Researcher: The target is a DNA-binding helix-turn-helix protein from Rothia: MENGSAHKDWEHEFGASVAIFSALAHPLRLAIAHHLVERPHSVSELHSCLGISQPLASHHLRILREAHVIEGQQQGRATIYSLKDHHISHIVTDVHAHTKEQS

The starting binder is a nanobody, numbered sequentially along its chain: EVQLVESGGGLVQPGGSLRLSCAASGFTFSMWYMSWVRQAPGKGLEWIGVILGGGSTDYNPSLKSLVTISRDNSKNTLYLQMNSLRAEDTATYYCARVAGMSSSGGGYRFDIWGQGTTVTVSS

The predicted pose of the binder on its target:
Amino acid sequence: MENGSAHKDWEHEFGASVAIFSALAHPLRLAIAHHLVERPHSVSELHSCLGISQPLASHHLRILREAHVIEGQQQGRATIYSLKDHHISHIVTDVHAHTKEQS
Amino acid sequence: EVQLVESGGGLVQPGGSLRLSCAASGFTFSMWYMSWVRQAPGKGLEWIGVILGGGSTDYNPSLKSLVTISRDNSKNTLYLQMNSLRAEDTATYYCARVAGMSSSGGGYRFDIWGQGTTVTVSS
Repeated sequence: MENGSAHKDWEHEFGASVAIFSALAHPLRLAIAHHLVERPHSVSELHSCLGISQPLASHHLRILREAHVIEGQQQGRATIYSLKDHHISHIVTDVHAHTKEQS
Repeated sequence: EVQLVESGGGLVQPGGSLRLSCAASGFTFSMWYMSWVRQAPGKGLEWIGVILGGGSTDYNPSLKSLVTISRDNSKNTLYLQMNSLRAEDTATYYCARVAGMSSSGGGYRFDIWGQGTTVTVSS
């Protein structure tokens, strides 16, 4: 037996990816991400356009931020959120397009 | 009045470097993703790359080794650093504000364009 390696540790290899999908597995978090595909937004803009309270928007933004789906930058007294990178943009855009084609 | 004004173009020798600037006014620059696009004489538009709010960038694969995009939100300025320039890099270079993403496959839409700055690579 020249190669005695155990099976790959898939949990270790895909753990960060699973965290991203888990963070996106919520209607409000997908809606937030979809708005951020177009441009950065503050929590004030997001809670208004989603019709939810600011604490609820902040809760969901924190989940997205901790999973590295989004990042925030300070501008004056506000935090401006944007998608982490273009890979996230494509994931969010493509899954939404896919589901609209299935209707 | 929303405005994008490019500067820094000019004549450069092959192998040289050049840094272009784009001054933004009339909108909250940090609230927008930004892009560079170029057009060689007699050719169509060629996307160079995009920069997101946190500084993450994506580039046209054929230009990636040539270019670096950066932004300074405190100065409302977008930058394009170009290195190892060749004659085929002769073009008008445009700054553009991202208005969204078109269909899947990574295309961006732009709603505001600068007038462009011309770069000529010639000995």

Modeller: All structures and changes in binding here are computed predictions rather than measurements.

Researcher: What does the binder mutation Asp58→Tyr do in CDR2?

Modeller: It is predicted to improve binding and enters the parent sequence on which the next step builds. Both side chains rest against target His86, but binder Tyr108 now also meets that histidine and hydrogen-bonds to it. The new ring may help organize an aromatic surface around His86.

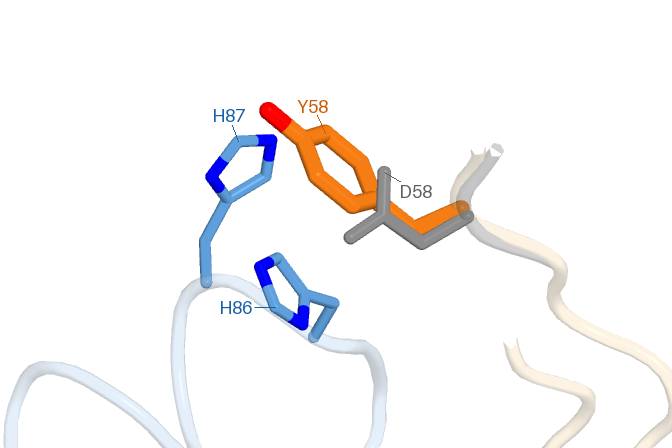
Asp58→Tyr beside target His86 and His87, with the old side chain gray, the new one orange and target residues blue. These views use one predicted model apiece and draw its polar contacts as dashes; the text follows the consensus of the predictions, so the two can differ.

Researcher: What about Ser30→Gly/Gly53→Ser/Ser104→Glu, one in each CDR?

Modeller: That comes out far behind in the prediction. In the parent sequence, Ser30 and Ser104 hydrogen-bond to target Gln75 and Glu101 respectively, while Gly53 grazes target Pro40, Gln73 and Ser82. The mutant cannot be placed reliably, and no single mutation can be blamed.

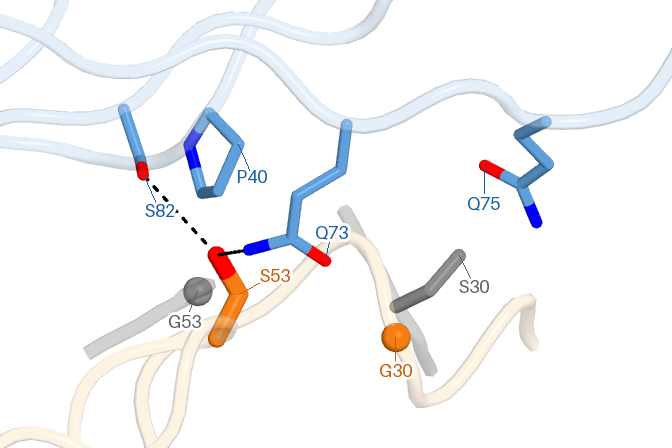
Gly53→Ser and Ser30→Gly with target Pro40, Gln73, Gln75 and Ser82.

Researcher: And Met101→Arg in CDR3?

Modeller: It is predicted to be tolerated, without gain, so methionine stays. Methionine lies against target Ser89, His90 and Thr93. Arginine reaches target Val37 and hydrogen-bonds to Ser89 and His90, while binder Arg109 gains a salt bridge to target Glu38. These polar bonds may only repay the cost of removing water from charged groups.

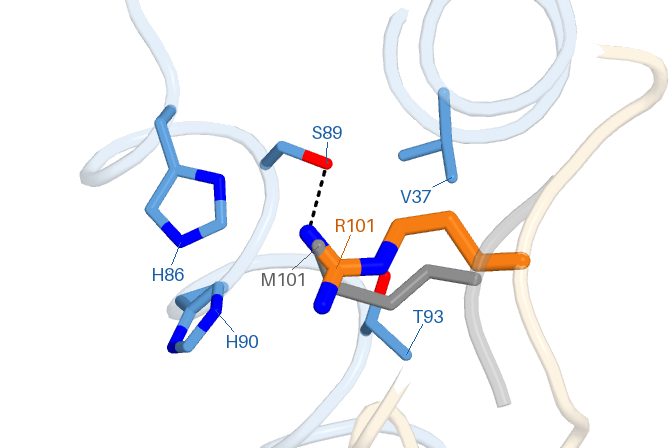
Met101→Arg with target Val37, Ser89, His90 and Thr93.

Researcher: How does Ser30→Thr fare in CDR1?

Modeller: It is computed to be unfavorable and is dropped. Threonine keeps the hydrogen bond to target Gln75 and adds packing there, but binder Tyr108 loses its hold on target His86. The local contacts don't explain that distant loss.

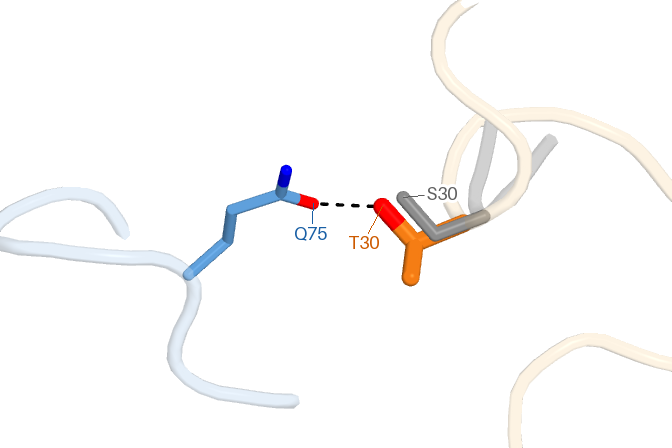
Ser30→Thr with target Gln75.

Researcher: What happens with Val50→Ser/Tyr58→Val/Tyr108→Arg, across CDR2 and CDR3?

Modeller: This step is predicted to impair binding severely, leaving no dependable bound arrangement. All three original residues meet target His86, Val50 only lightly. Removing both rings plausibly dismantles the histidine's surroundings, though the individual effects cannot be separated.

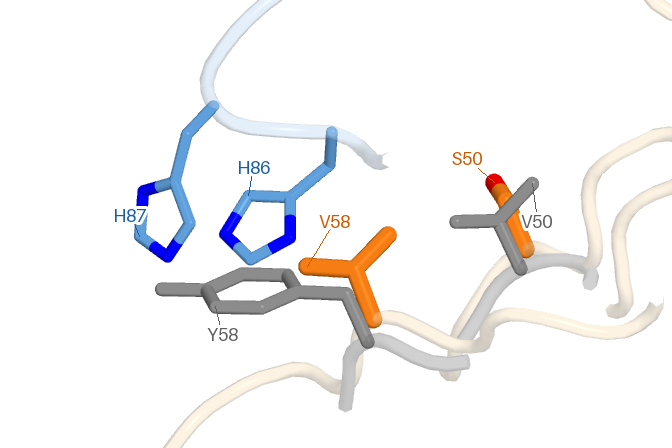
Tyr58→Val and Val50→Ser with target His86 and His87.

Researcher: And Ser56→Asn in CDR2?

Modeller: It is predicted to be very damaging. Serine sits against target Asp85, and with asparagine the binder's placement becomes uncertain. Space may be tight beside this target loop, but that is an inference.

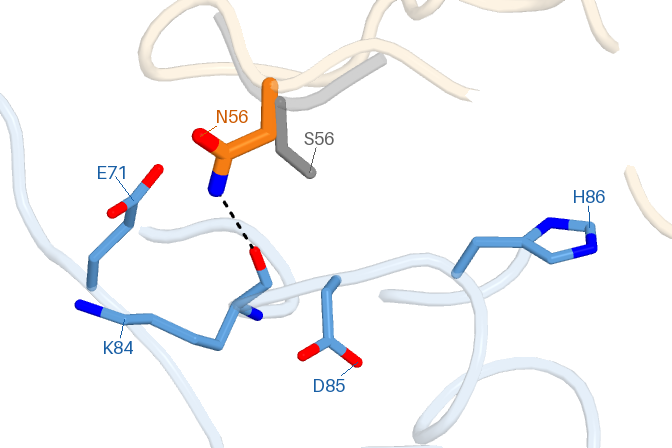
Ser56→Asn with target Glu71, Lys84, Asp85 and His86.

Researcher: What does Tyr58→Thr do?

Modeller: It comes out far behind in the prediction, with no trustworthy complex, so tyrosine stays. A short, branched side chain probably cannot replace the broad face that the ring offers target His86.

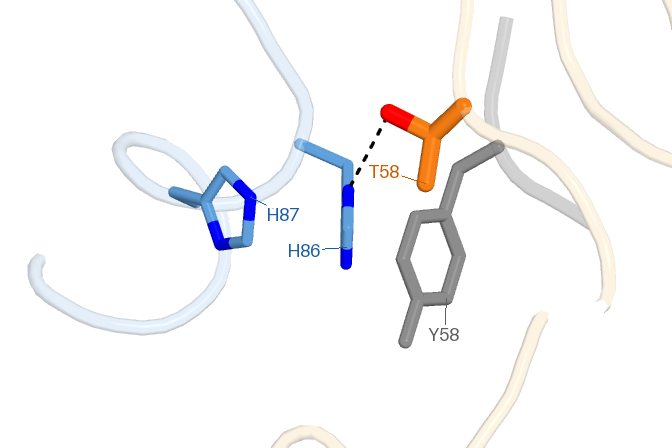
Tyr58→Thr with target His86 and His87.

Researcher: How about Gly54→Ser/Met101→Trp, in CDR2 and CDR3?

Modeller: The pair is computed to be strongly unfavorable. Gly54 skims target Glu71, Gln73 and Ser82, and Met101 meets the target helix around His90. Added bulk could crowd either site, but the mutant's structure is too uncertain to say which.

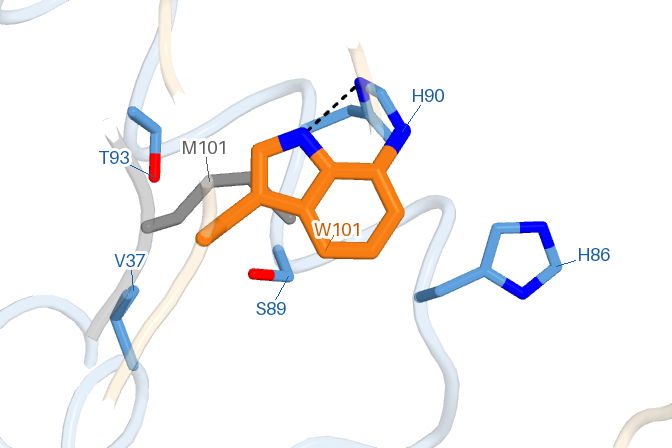
Met101→Trp with target Ser89, His90 and Thr93.

Researcher: And Gly53→Thr/Ser56→Ile/Gly105→Asn, in the same loops?

Modeller: These are predicted to impair binding greatly, and no clear binding mode emerges. Gly53 lies near target Pro40, Ser56 against target Asp85, and Gly105 just within reach of target His90 and Asp94. Enlarging all three may cause crowding or restrict backbone shapes that glycine allows.

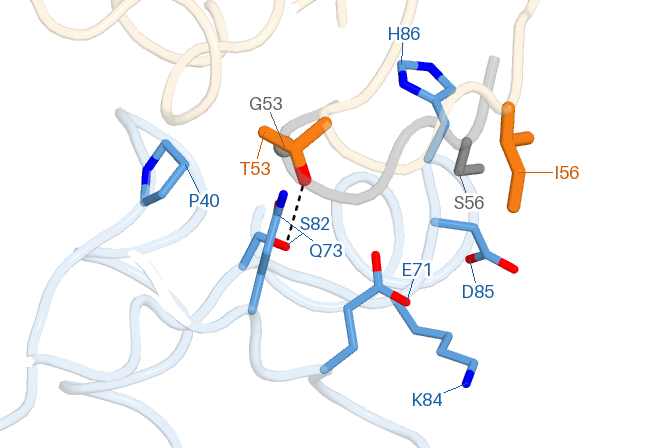
Gly53→Thr and Ser56→Ile with target Pro40, Gln73, Ser82 and Asp85.

Researcher: What of Trp32→Glu/Gly53→Thr/Met101→Tyr, spanning all three CDRs?

Modeller: That combination is predicted to be highly damaging, with no reliable placement. It removes the tryptophan ring lying against target Arg39, enlarges Gly53 and alters the contact with the target's His90 helix. The result cannot tell us how each mutation would behave alone.

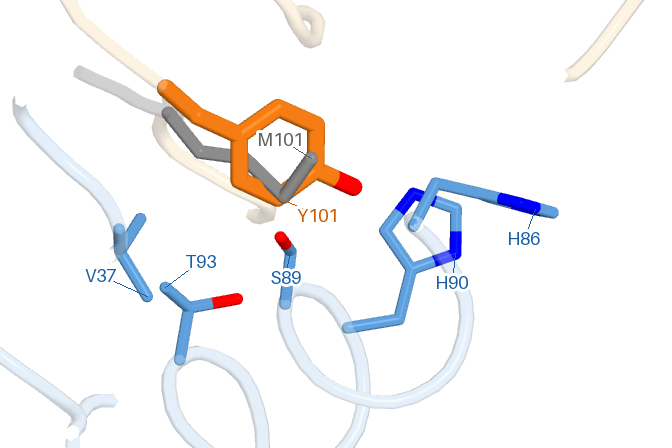
Met101→Tyr with target His86, Ser89, His90 and Thr93.

Researcher: What does Ala99→His/Gly106→Gln do in CDR3?

Modeller: It comes out level in the prediction and is not kept. Alanine scarcely reaches target Glu38, whereas histidine presses against it and forms a hydrogen bond. Glutamine loses glycine's faint contact with target His90. The effects may cancel, or both may be small.

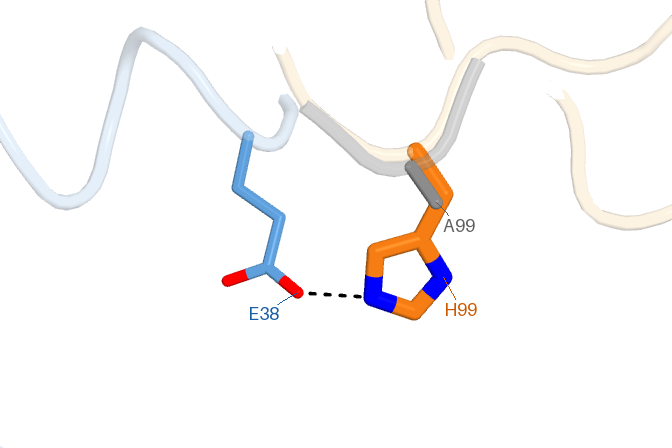
Ala99→His with target Glu38.

Researcher: And Thr28→Ser in CDR1?

Modeller: It is computed to be neutral, and threonine stays. Either residue only brushes target Gln75, so the methyl group seems to matter little.

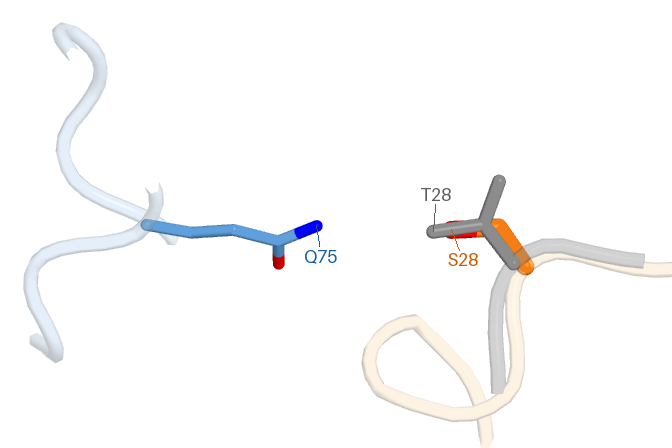
Thr28→Ser with target Gln75.

Researcher: How does Tyr58→Gln compare with the parent sequence?

Modeller: It comes out behind in the prediction. Glutamine still meets target His86 and adds a hydrogen bond to target His90. However, binder Met101 loses its packing against target Ser89 and His90, and binder Tyr108 loses its hydrogen bond to His86. Tyrosine seems valuable partly for supporting its neighbors.

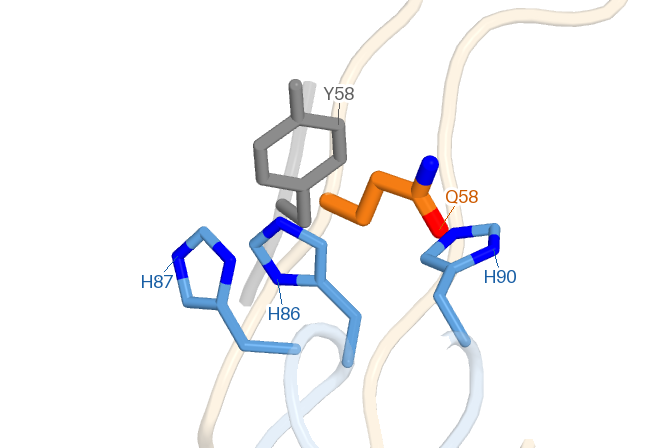
Tyr58→Gln with target His86, His87 and His90.

Researcher: What about Ser104→Thr in CDR3?

Modeller: It is predicted to be tolerated but offers no gain, so serine stays. The hydrogen bond to target Glu101 disappears with no lasting contact in its place, suggesting that this bond contributes little.

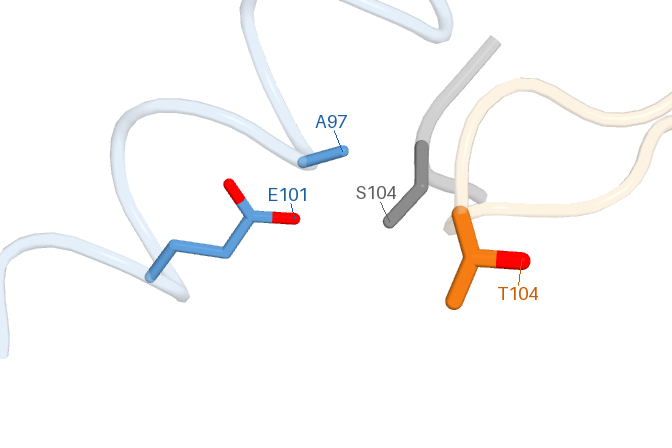
Ser104→Thr with target Ala97 and Glu101.

Researcher: And Leu52→Tyr/Ala99→Val/Met101→Arg, in CDR2 and CDR3?

Modeller: This step is predicted to be advantageous, and all three join the parent sequence. Leucine contacts target Asp85, whereas tyrosine spreads across target Leu83, Asp85, His86 and Ser89, hydrogen-bonding to the serine. Val99, like alanine, only grazes target Glu38. Arg101 trades methionine's packing at target Ser89 and His90 for a Ser89 hydrogen bond and contact with Val37, keeping Thr93. Since arginine alone is computed to be neutral, Tyr52 is a plausible contributor, but no variant isolates it.

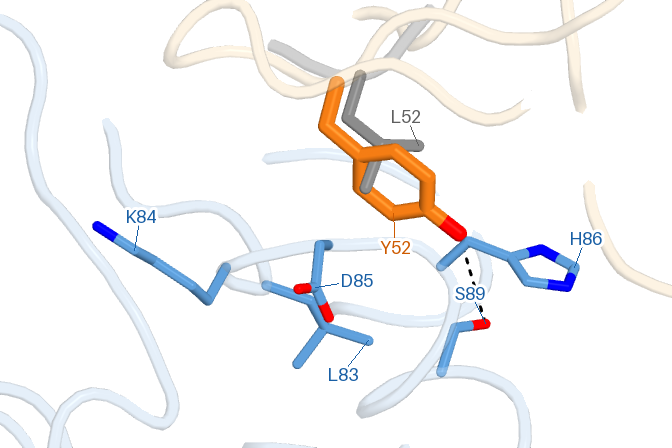
Leu52→Tyr with target Leu83, Asp85, His86 and Ser89.

Researcher: What does Met31→His do in CDR1?

Modeller: It is predicted to impair binding, so methionine stays. Both residues touch target Ile80, but a flexible, nonpolar chain probably suits that hydrocarbon surface better than a polar ring.

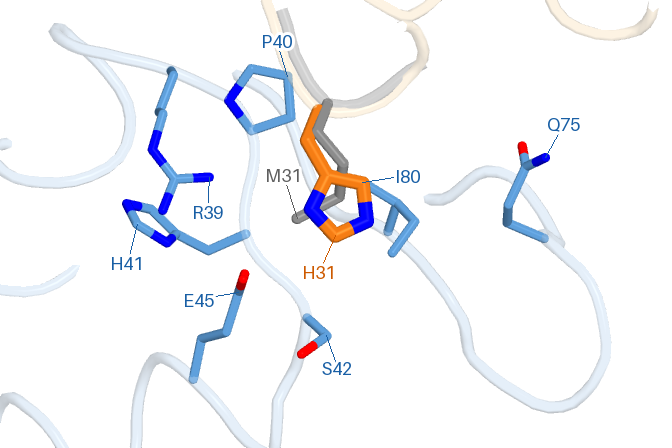
Met31→His with target His41, Gln75 and Ile80.

Researcher: And Phe29→Leu/Arg101→Tyr, in CDR1 and CDR3?

Modeller: The pair is computed to be favorable and is kept. Neither residue at 29 makes a persistent target contact. Tyr101 gives up arginine's contacts with target Val37 and Thr93 and lies along His86, Ser89 and His90, hydrogen-bonding to His90 instead of Ser89. Binder Ser103 gains contact with His90 and a backbone hydrogen bond to Thr93, and binder Met31 reaches target Gln75, although binder Tyr52 loses its packing against Ser89. The ring may suit this histidine-rich helix, but Leu29 could also contribute indirectly.

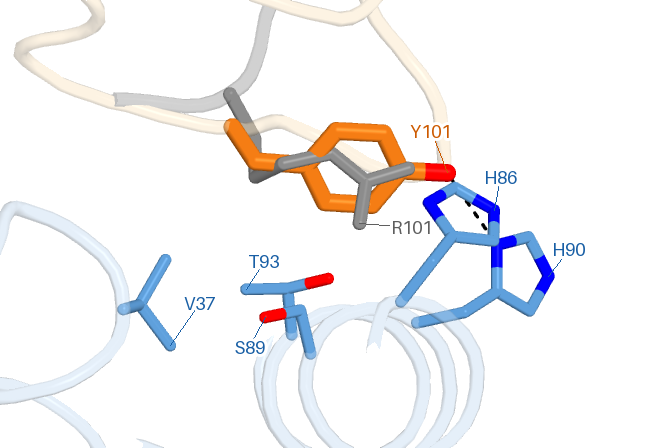
Arg101→Tyr with target Val37, His86, Ser89, His90 and Thr93.

Researcher: Which design is best overall?

Modeller: The one carrying Phe29→Leu/Leu52→Tyr/Asp58→Tyr/Ala99→Val/Met101→Tyr comes out far ahead of the start in the prediction, with a confidently modelled interface: EVQLVESGGGLVQPGGSLRLSCAASGFTLSMWYMSWVRQAPGKGLEWIGVIYGGGSTYYNPSLKSLVTISRDNSKNTLYLQMNSLRAEDTATYYCARVVGYSSSGGGYRFDIWGQGTTVTVSS

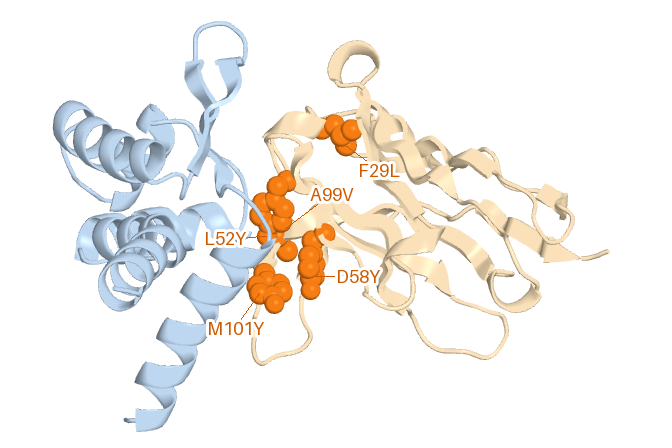
The whole final complex, with the target pale blue, the binder pale orange and side chains that differ from the start as orange spheres.

Researcher: What does this target want from a binder?

Modeller: The predictions favor aromatic side chains that can also hydrogen-bond around the target's Asp85 to His90 stretch. Binder tyrosines 52, 58, 101 and 108 all meet His86, with the most direct evidence for Tyr58. Farther along, the small, polar binder Ser103 hydrogen-bonds to target Thr93 and Asp94.

In CDR1, they favor serine at 30 against target Gln75 and nonpolar methionine at 31 against target Ile80. Binder Trp32 covers target Arg39, while binder Tyr33, never varied, hydrogen-bonds to the backbone of target Leu36 and Leu83. In CDR2, they favor a small serine at 56 beside target Asp85. Glycine also looks prudent at 53 and at 54, whose backbone bonds to target Glu71, though both are changed only in combinations.

The predictions argue against removing the ring at 58, enlarging the residues of that CDR2 turn, or placing threonine at 30 or histidine at 31. An added hydrogen bond is not enough by itself: they favor changes that also preserve the neighboring contacts around target His86.